User: How can a nanobody grip a surface where opposite charges sit side by side, next to a patch of aromatic and oily side chains? The target is a LIM zinc-binding domain-containing protein from Tylenchina, possibly just one domain.

Target: MNFSSGPRRKICYLCKQPIDVMAPKVEIQRQTVHKECFRCCICDEHLLPGYCAMDDGLCQIDFLFNHFGPLWFCHKHMMLGSGEKLEMLKQKMRNAGVNIA

Starting nanobody: EVQLVESGGGLVQPGGSLRLSCAASGRTFFIKIMGWYRQAPGKGRELVAGIRVLTDGTGYADSVKGRFTISRDNAKNTLYLQMNSLRPEDTAVYYCAFGESNGPFSLPGSFDYWGQGTLVTVSS

Predicted starting complex, target first:
Amino acid sequence: MNFSSGPRRKICYLCKQPIDVMAPKVEIQRQTVHKECFRCCICDEHLLPGYCAMDDGLCQIDFLFNHFGPLWFCHKHMMLGSGEKLEMLKQKMRNAGVNIA
Amino acid sequence: EVQLVESGGGLVQPGGSLRLSCAASGRTFFIKIMGWYRQAPGKGRELVAGIRVLTDGTGYADSVKGRFTISRDNAKNTLYLQMNSLRPEDTAVYYCAFGESNGPFSLPGSFDYWGQGTLVTVSS
């Protein structure tokens, strides 16, 4: 028997899937996300509140936002200038075979 | 519209190695995550390993860490699983899976396309 507890599960802001009540989660900027989804765009390191930053300027660039979503960076990478972060993200897209049009 | 075909399964003695391949065809442009799951007889499907396309970030089930390696060849749209130091407990049907959303590896719902599976049997 597949029993659902029927509780209101929060929806991960990043992946848009339900967060199981027992699953590790993080609250950031009044949003709830899976802990596993909350990762640096550059190095994929898990992010910790207080030790990360979003780059609002880069989030205005449609092709970046469409591919990465909200652009969060870990402690190391948040220290980079936005231009340097942009070039690193472009290179990651090229490495993944994503055409930057 | 993405089709996945696994290969490389077979019978191997404990301590042996196998390399699984997953060839993808179709519209793979939007794929964000890739992974391997396995299902042993009488058990549910479980994550083995996952990889994120844009960051190359990986994750592994604890039971396979240090023994299994996930990798991909972007040019060939191919996902690999190198399985070393195989144990009887690794016996299962192995499935590759691709997803268009960058969700957790451990949630099957993160994956939109699944292969038919390839059987790995580890027995003396």
């Amino acid at each position: 028997m597949n029993f659902s507890s029927g509780p209101r599960r929060k929806i991960c802001y990043l992946c848009k899937q339900p967060i199981d009540v027992m699953a590790p989660k993080v609250e950031i900027q009044r949003q709830t996300v899976h802990k596993e989804c909350f990762r640096c765009c550059i190095c994929d390191e898990h992010l910790l509140p207080g030790y990360c930053a979003m780059d609002d300027g880069l989030c205005q660039i449609d092709f970046l936002f469409n591919h990465f979503g909200p652009l969060w960076f870990c402690h190391k990478h948040m220290m980079l200038g936005s231009g340097e972060k942009l070039e690193m993200l472009k290179q990651k897209m090229r490495n993944a075979g994503v055409n930057i049009a | 519209e993405v089709q996945l075909v696994e290969s490389g399964g077979g019978l191997v003695q404990p301590g042996g190695s196998l390399r699984l391949s997953c060839a993808a065809s179709g519209r793979t442009f939007f794929i964000k995550i890739m992974g391997w799951y396995r299902q042993a007889p009488g058990k549910g499907r479980e994550l083995v390993a996952g990889i994120r396309v844009l960051t190359d970030g990986t994750g592994y089930a604890d039971s396979v860490k240090g023994r299994f390696t996930i990798s991909r060849d972007n040019a060939k749209n191919t996902l690999y699983l190198q399985m070393n130091s195989l144990r009887p407990e690794d016996t299962a049907v192995y499935y590759c899976a691709f997803g268009e959303s960058n969700g957790p590896f451990s949630l099957p719902g993160s994956f939109d396309y699944w292969g038919q599976g390839t059987l790995v049997t580890v027995s003396s």

Reply: It has to suit both chemistries at once. All structures and binding outcomes here are computed, not measured. Numbering runs sequentially along each chain, and the starting nanobody serves as the parent sequence until a variant improves on it.

User: What do R to H at position 52 and L to I at 107 do?

Reply: This variant is much less likely to bind, by the model. In CDR2, R52 forms a salt bridge with target E36, which shorter, mostly neutral histidine probably cannot keep. The variant has no reliable pose to confirm that.

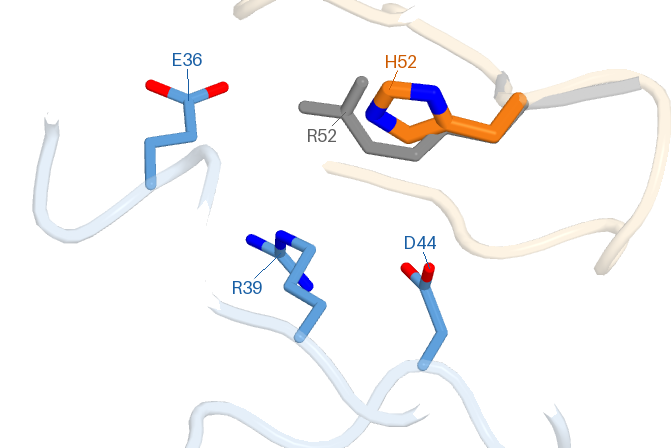
R to H at 52, overlaid on the parent pose, with the old side chain gray, the new orange, and target E36, R39 and D44 blue. The close-ups each come from a single predicted structure, whose polar contacts are dashed; the description keeps to bonds found in a majority of the models.

User: And R to E at position 52, G to L at 57 and P to S at 104?

Reply: A weaker binder is expected, its placement uncertain. Glutamate may repel target E36, while serine may lose the CDR3 proline's packing against target H34, E36 and C37.

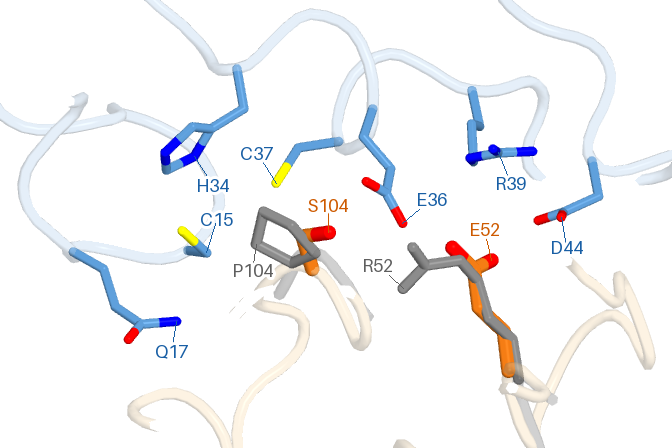
Overlaid mutations P to S at 104 and R to E at 52, with target H34 and E36.

User: What about G to W at position 57, G to A at 103 and P to V at 104?

Reply: Predicted binding is far weaker. Both glycines only graze the target, and side chains there might crowd it or bend the loops, but the new contacts are unresolved.

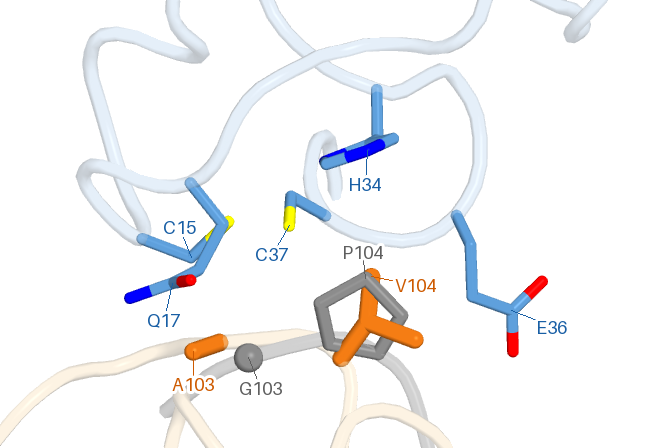
P to V at 104 and G to A at 103, with target C15, H34 and C37.

User: R to G at position 52, L to K at 54 and P to A at 104?

Reply: The model makes binding much less likely and settles on no pose. L54 in CDR2 nestles against target H67, F68 and M93, a largely nonpolar patch that plausibly resists lysine. The salt-bridging arginine goes too.

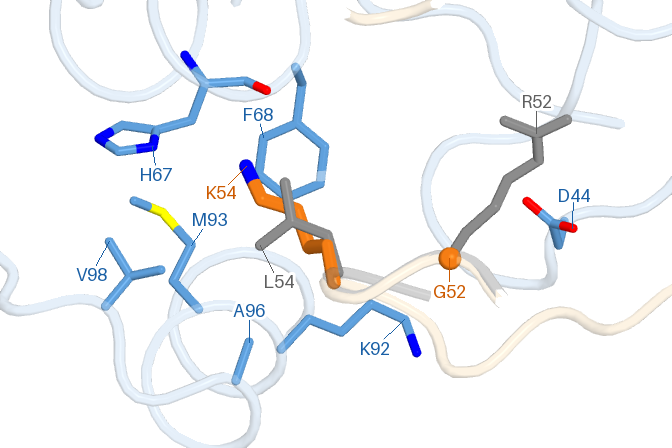
L to K at 54 and R to G at 52, overlaid beside target D44, F68 and M93.

User: Within CDR3, S to D at position 106, L to V at 107 and G to K at 109?

Reply: Expect a much weaker binder, with no dependable pose. The original residues merely brush the target, so their contacts don't explain the drop.

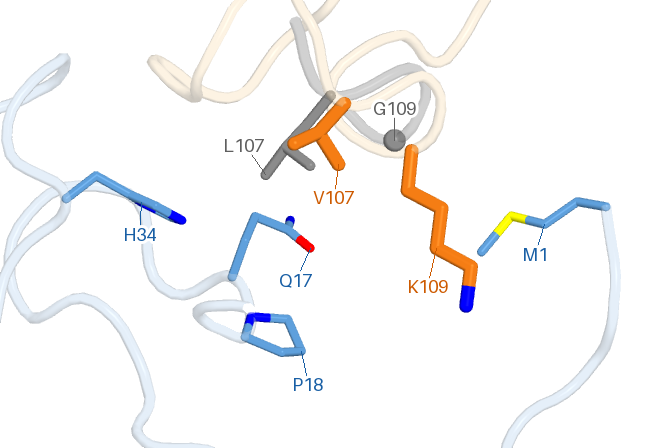
L to V at 107 and G to K at 109, with target Q17, P18 and H34.

User: Within CDR2, L to H at position 54, T to R at 55 and G to N at 57?

Reply: Binding is modelled as far less likely. The geometry is uncertain, but the variant may sacrifice both leucine's oily packing and threonine's hydrogen bond to target D44.

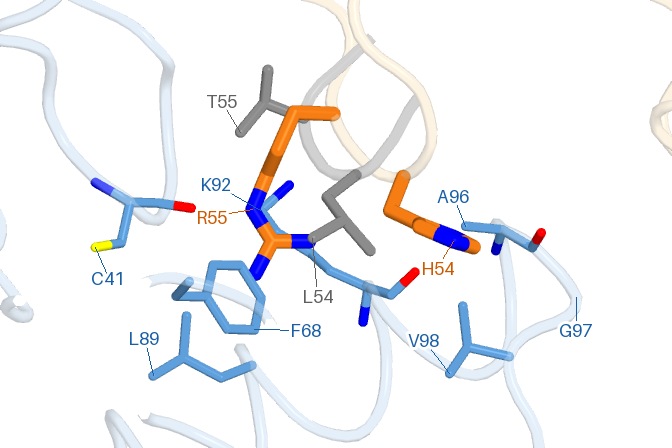
L to H at 54 and T to R at 55, overlaid beside target C41, F68 and K92.

User: G to S at position 103, P to L at 104 and S to R at 106?

Reply: This should be a much weaker binder, according to the model, which cannot place it reliably. The mutations may distort the turn that holds binder P104 against the target.

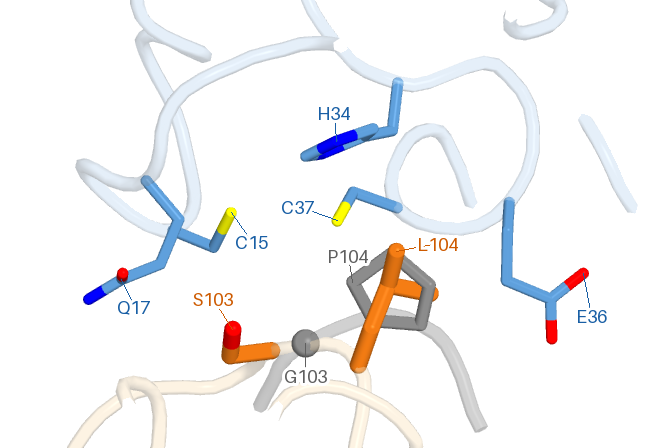
P to L at 104 and G to S at 103, with target H34, E36 and C37.

User: How about F to M at position 29, M to S at 34 and P to H at 104?

Reply: This variant is more likely to bind, by the model, and becomes the parent sequence. H104 keeps proline's partners and adds target C15; its polar ring may suit that partly polar surface. In CDR1, M29 loosens phenylalanine's contact with target V98, and position 34 makes no steady contact either way.

Binder N102 gains a hydrogen bond to the target F68 backbone, while binder F105 and S110 lose theirs to target E36 and Q17. No single mutation can take the credit.

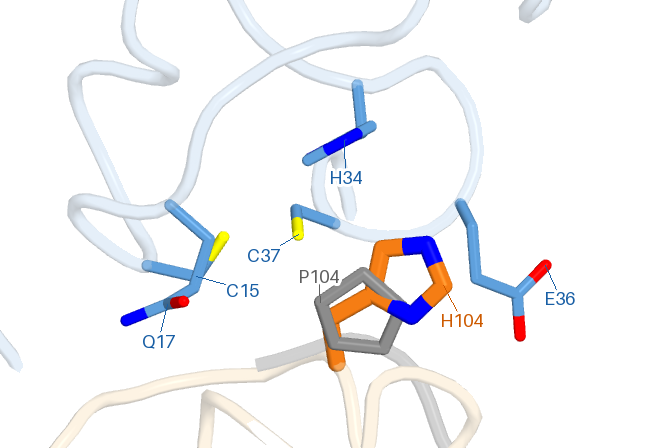
P to H at 104, with target C15, H34, E36 and C37.

User: F to Y at position 30, G to K at 57 and S to F at 101?

Reply: The prediction is a far weaker binder, without a trustworthy pose. Binder F30 rests on target H67 and binder S101 on target C15, where larger replacements may not fit.

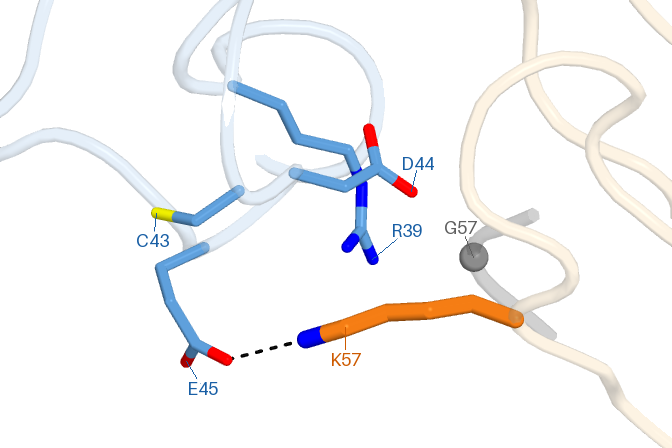
G to K at 57, with target R39, D44 and E45.

User: R to K at position 52 with L to I at 54?

Reply: A stronger binder is expected, and both mutations carry forward. I54 retains target F68 and M93, trading H67 for K92 and V98. The parent's R52 bridges to both target E36 and D44, whereas lysine keeps only D44. Binder T55 and N102 lose hydrogen bonds, so broader packing by isoleucine and CDR3 may be compensating.

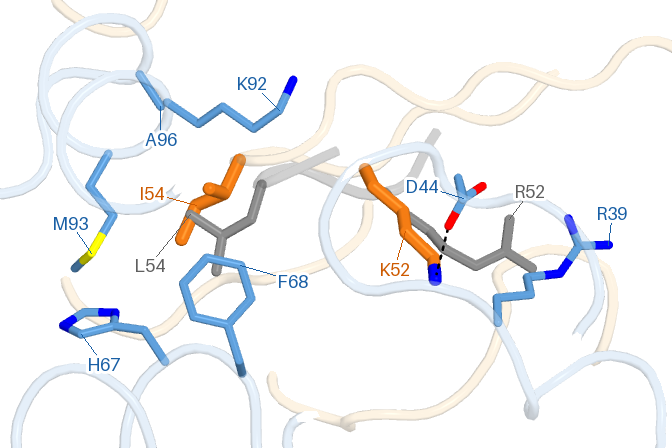
L to I at 54 and R to K at 52, with target D44, F68, K92 and M93.

User: K to R at position 52, S to T at 101 and G to L at 103?

Reply: By the model, binding becomes much more likely, making this the parent sequence. Arginine's broad charged tip again spans target E36 and D44, despite the positive R39 nearby. L103 lies against target F68, supplying nonpolar surface that glycine lacks, while T101 has no steady contact.

The pose also shifts, bringing binder M29 and F30 onto target N99, with a backbone hydrogen bond from M29. Any of these changes may contribute.

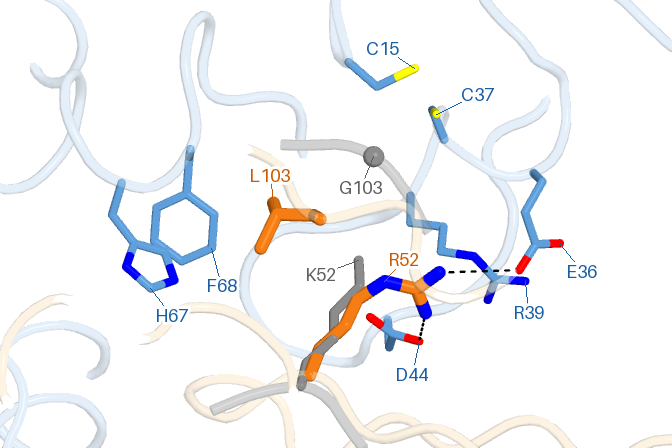
K to R at 52 and G to L at 103, with target E36, D44 and F68.

User: I to R at position 54, L to R at 103 and S to L at 110?

Reply: Expected binding is much weaker, and no clear pose emerges. Two charges probably sit badly against target F68, and leucine cannot reproduce serine's side-chain hydrogen bond to target Q17.

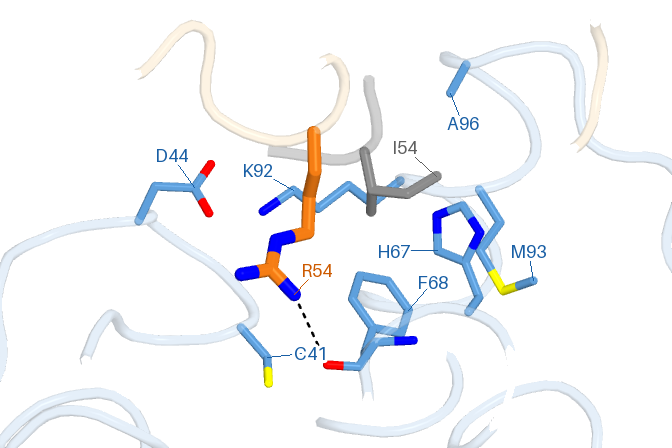
I to R at 54, with target H67, F68, K92 and M93.

User: N to R at position 102 and F to Y at 105?

Reply: The model rates this far less likely to bind. Yet R102 keeps asparagine's hydrogen bond to the target C15 backbone and adds packing on target Q17, while Y105 loses only a glancing touch on target E36. The contacts leave this unexplained.

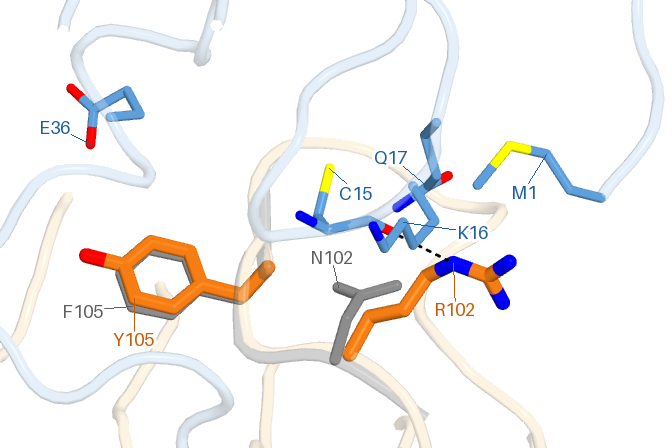
N to R at 102 and F to Y at 105, with target C15, Q17 and E36.

User: L to R at position 107, G to L at 109 and S to R at 110?

Reply: A much weaker binder is predicted. Target Q17 loses its packing with L107 and its hydrogen bond with S110, and both arginines only skim it. Binder N102 also releases target C15, suggesting that the disturbance spreads along CDR3.

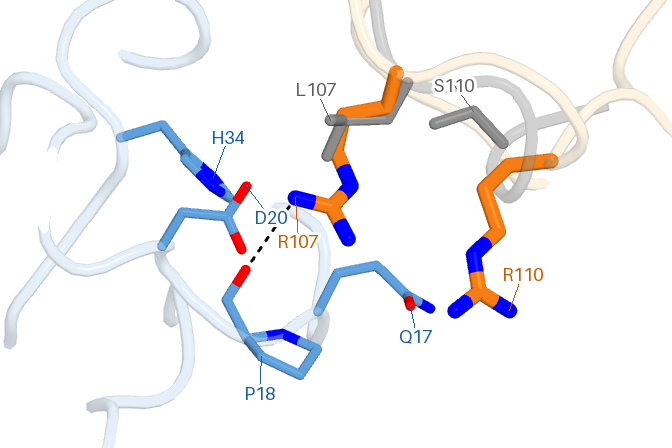
L to R at 107 and S to R at 110, with target Q17, P18 and D20.

User: I to F at position 31, R to K at 52 and G to H at 57?

Reply: Binding is much less likely in the model, with the arrangement unresolved. Lysine may lose the bridge to target E36, but an earlier improved variant tolerates it, so added bulk at the lightly contacting positions 31 and 57 could also matter.

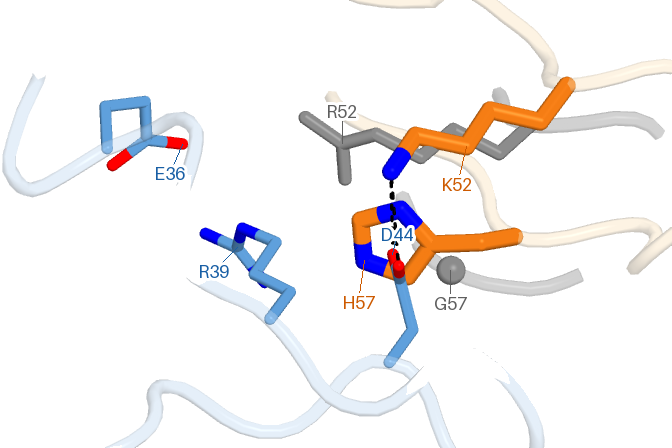
R to K at 52 and G to H at 57, with target E36, R39 and D44.

User: R to Y at position 52, F to T at 105 and L to Y at 107?

Reply: It is expected to bind far more weakly, and its position is uncertain. Neutral Y52 cannot form either salt bridge, and replacing L107 may disturb packing against target Q17.

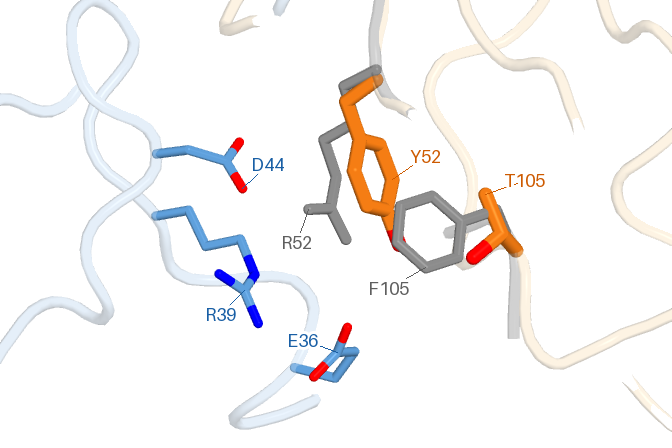
R to Y at 52 and F to T at 105, overlaid beside target E36, R39 and D44.

User: Which design comes out best, and what does this target want?

Reply: The variant that combines R52 with T101 and L103, inheriting M29, S34, I54 and H104, is predicted to be a much stronger binder than the start, with a confidently modelled interface.

Its sequence: EVQLVESGGGLVQPGGSLRLSCAASGRTMFIKISGWYRQAPGKGRELVAGIRVITDGTGYADSVKGRFTISRDNAKNTLYLQMNSLRPEDTAVYYCAFGETNLHFSLPGSFDYWGQGTLVTVSS

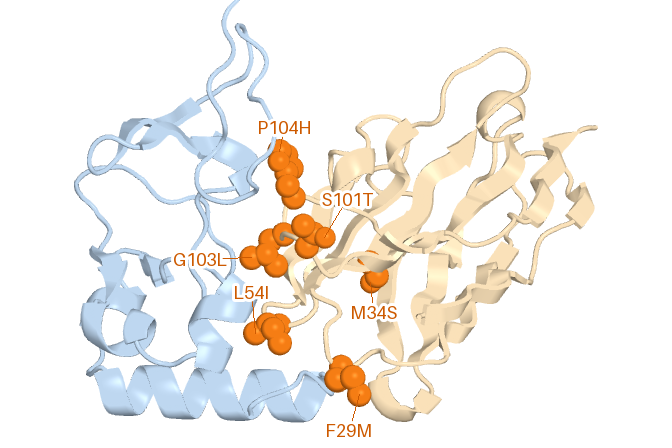
The final complex, target pale blue and binder pale orange, with side chains that differ from the start as orange spheres.

The predictions favor a positive side chain at binder position 52, with arginine reaching both target E36 and D44, and T55 hydrogen-bonding to that aspartate. They favor aliphatic residues at 54 and 103 around target F68, and histidine at 104, which packs by target C15 and C37 and hydrogen-bonds to target H34.

Around this core, binder N102 holds target C15, binder L107 and S110 hold target Q17, and CDR1 meets target H67 and N99.

The predictions discourage removing the positive charge at 52, charging the nonpolar contacts at 54 and 103, and placing arginines around target Q17. Every variant replacing binder G57 also fares worse. Since the mutations always come in groups, each preference remains an inference.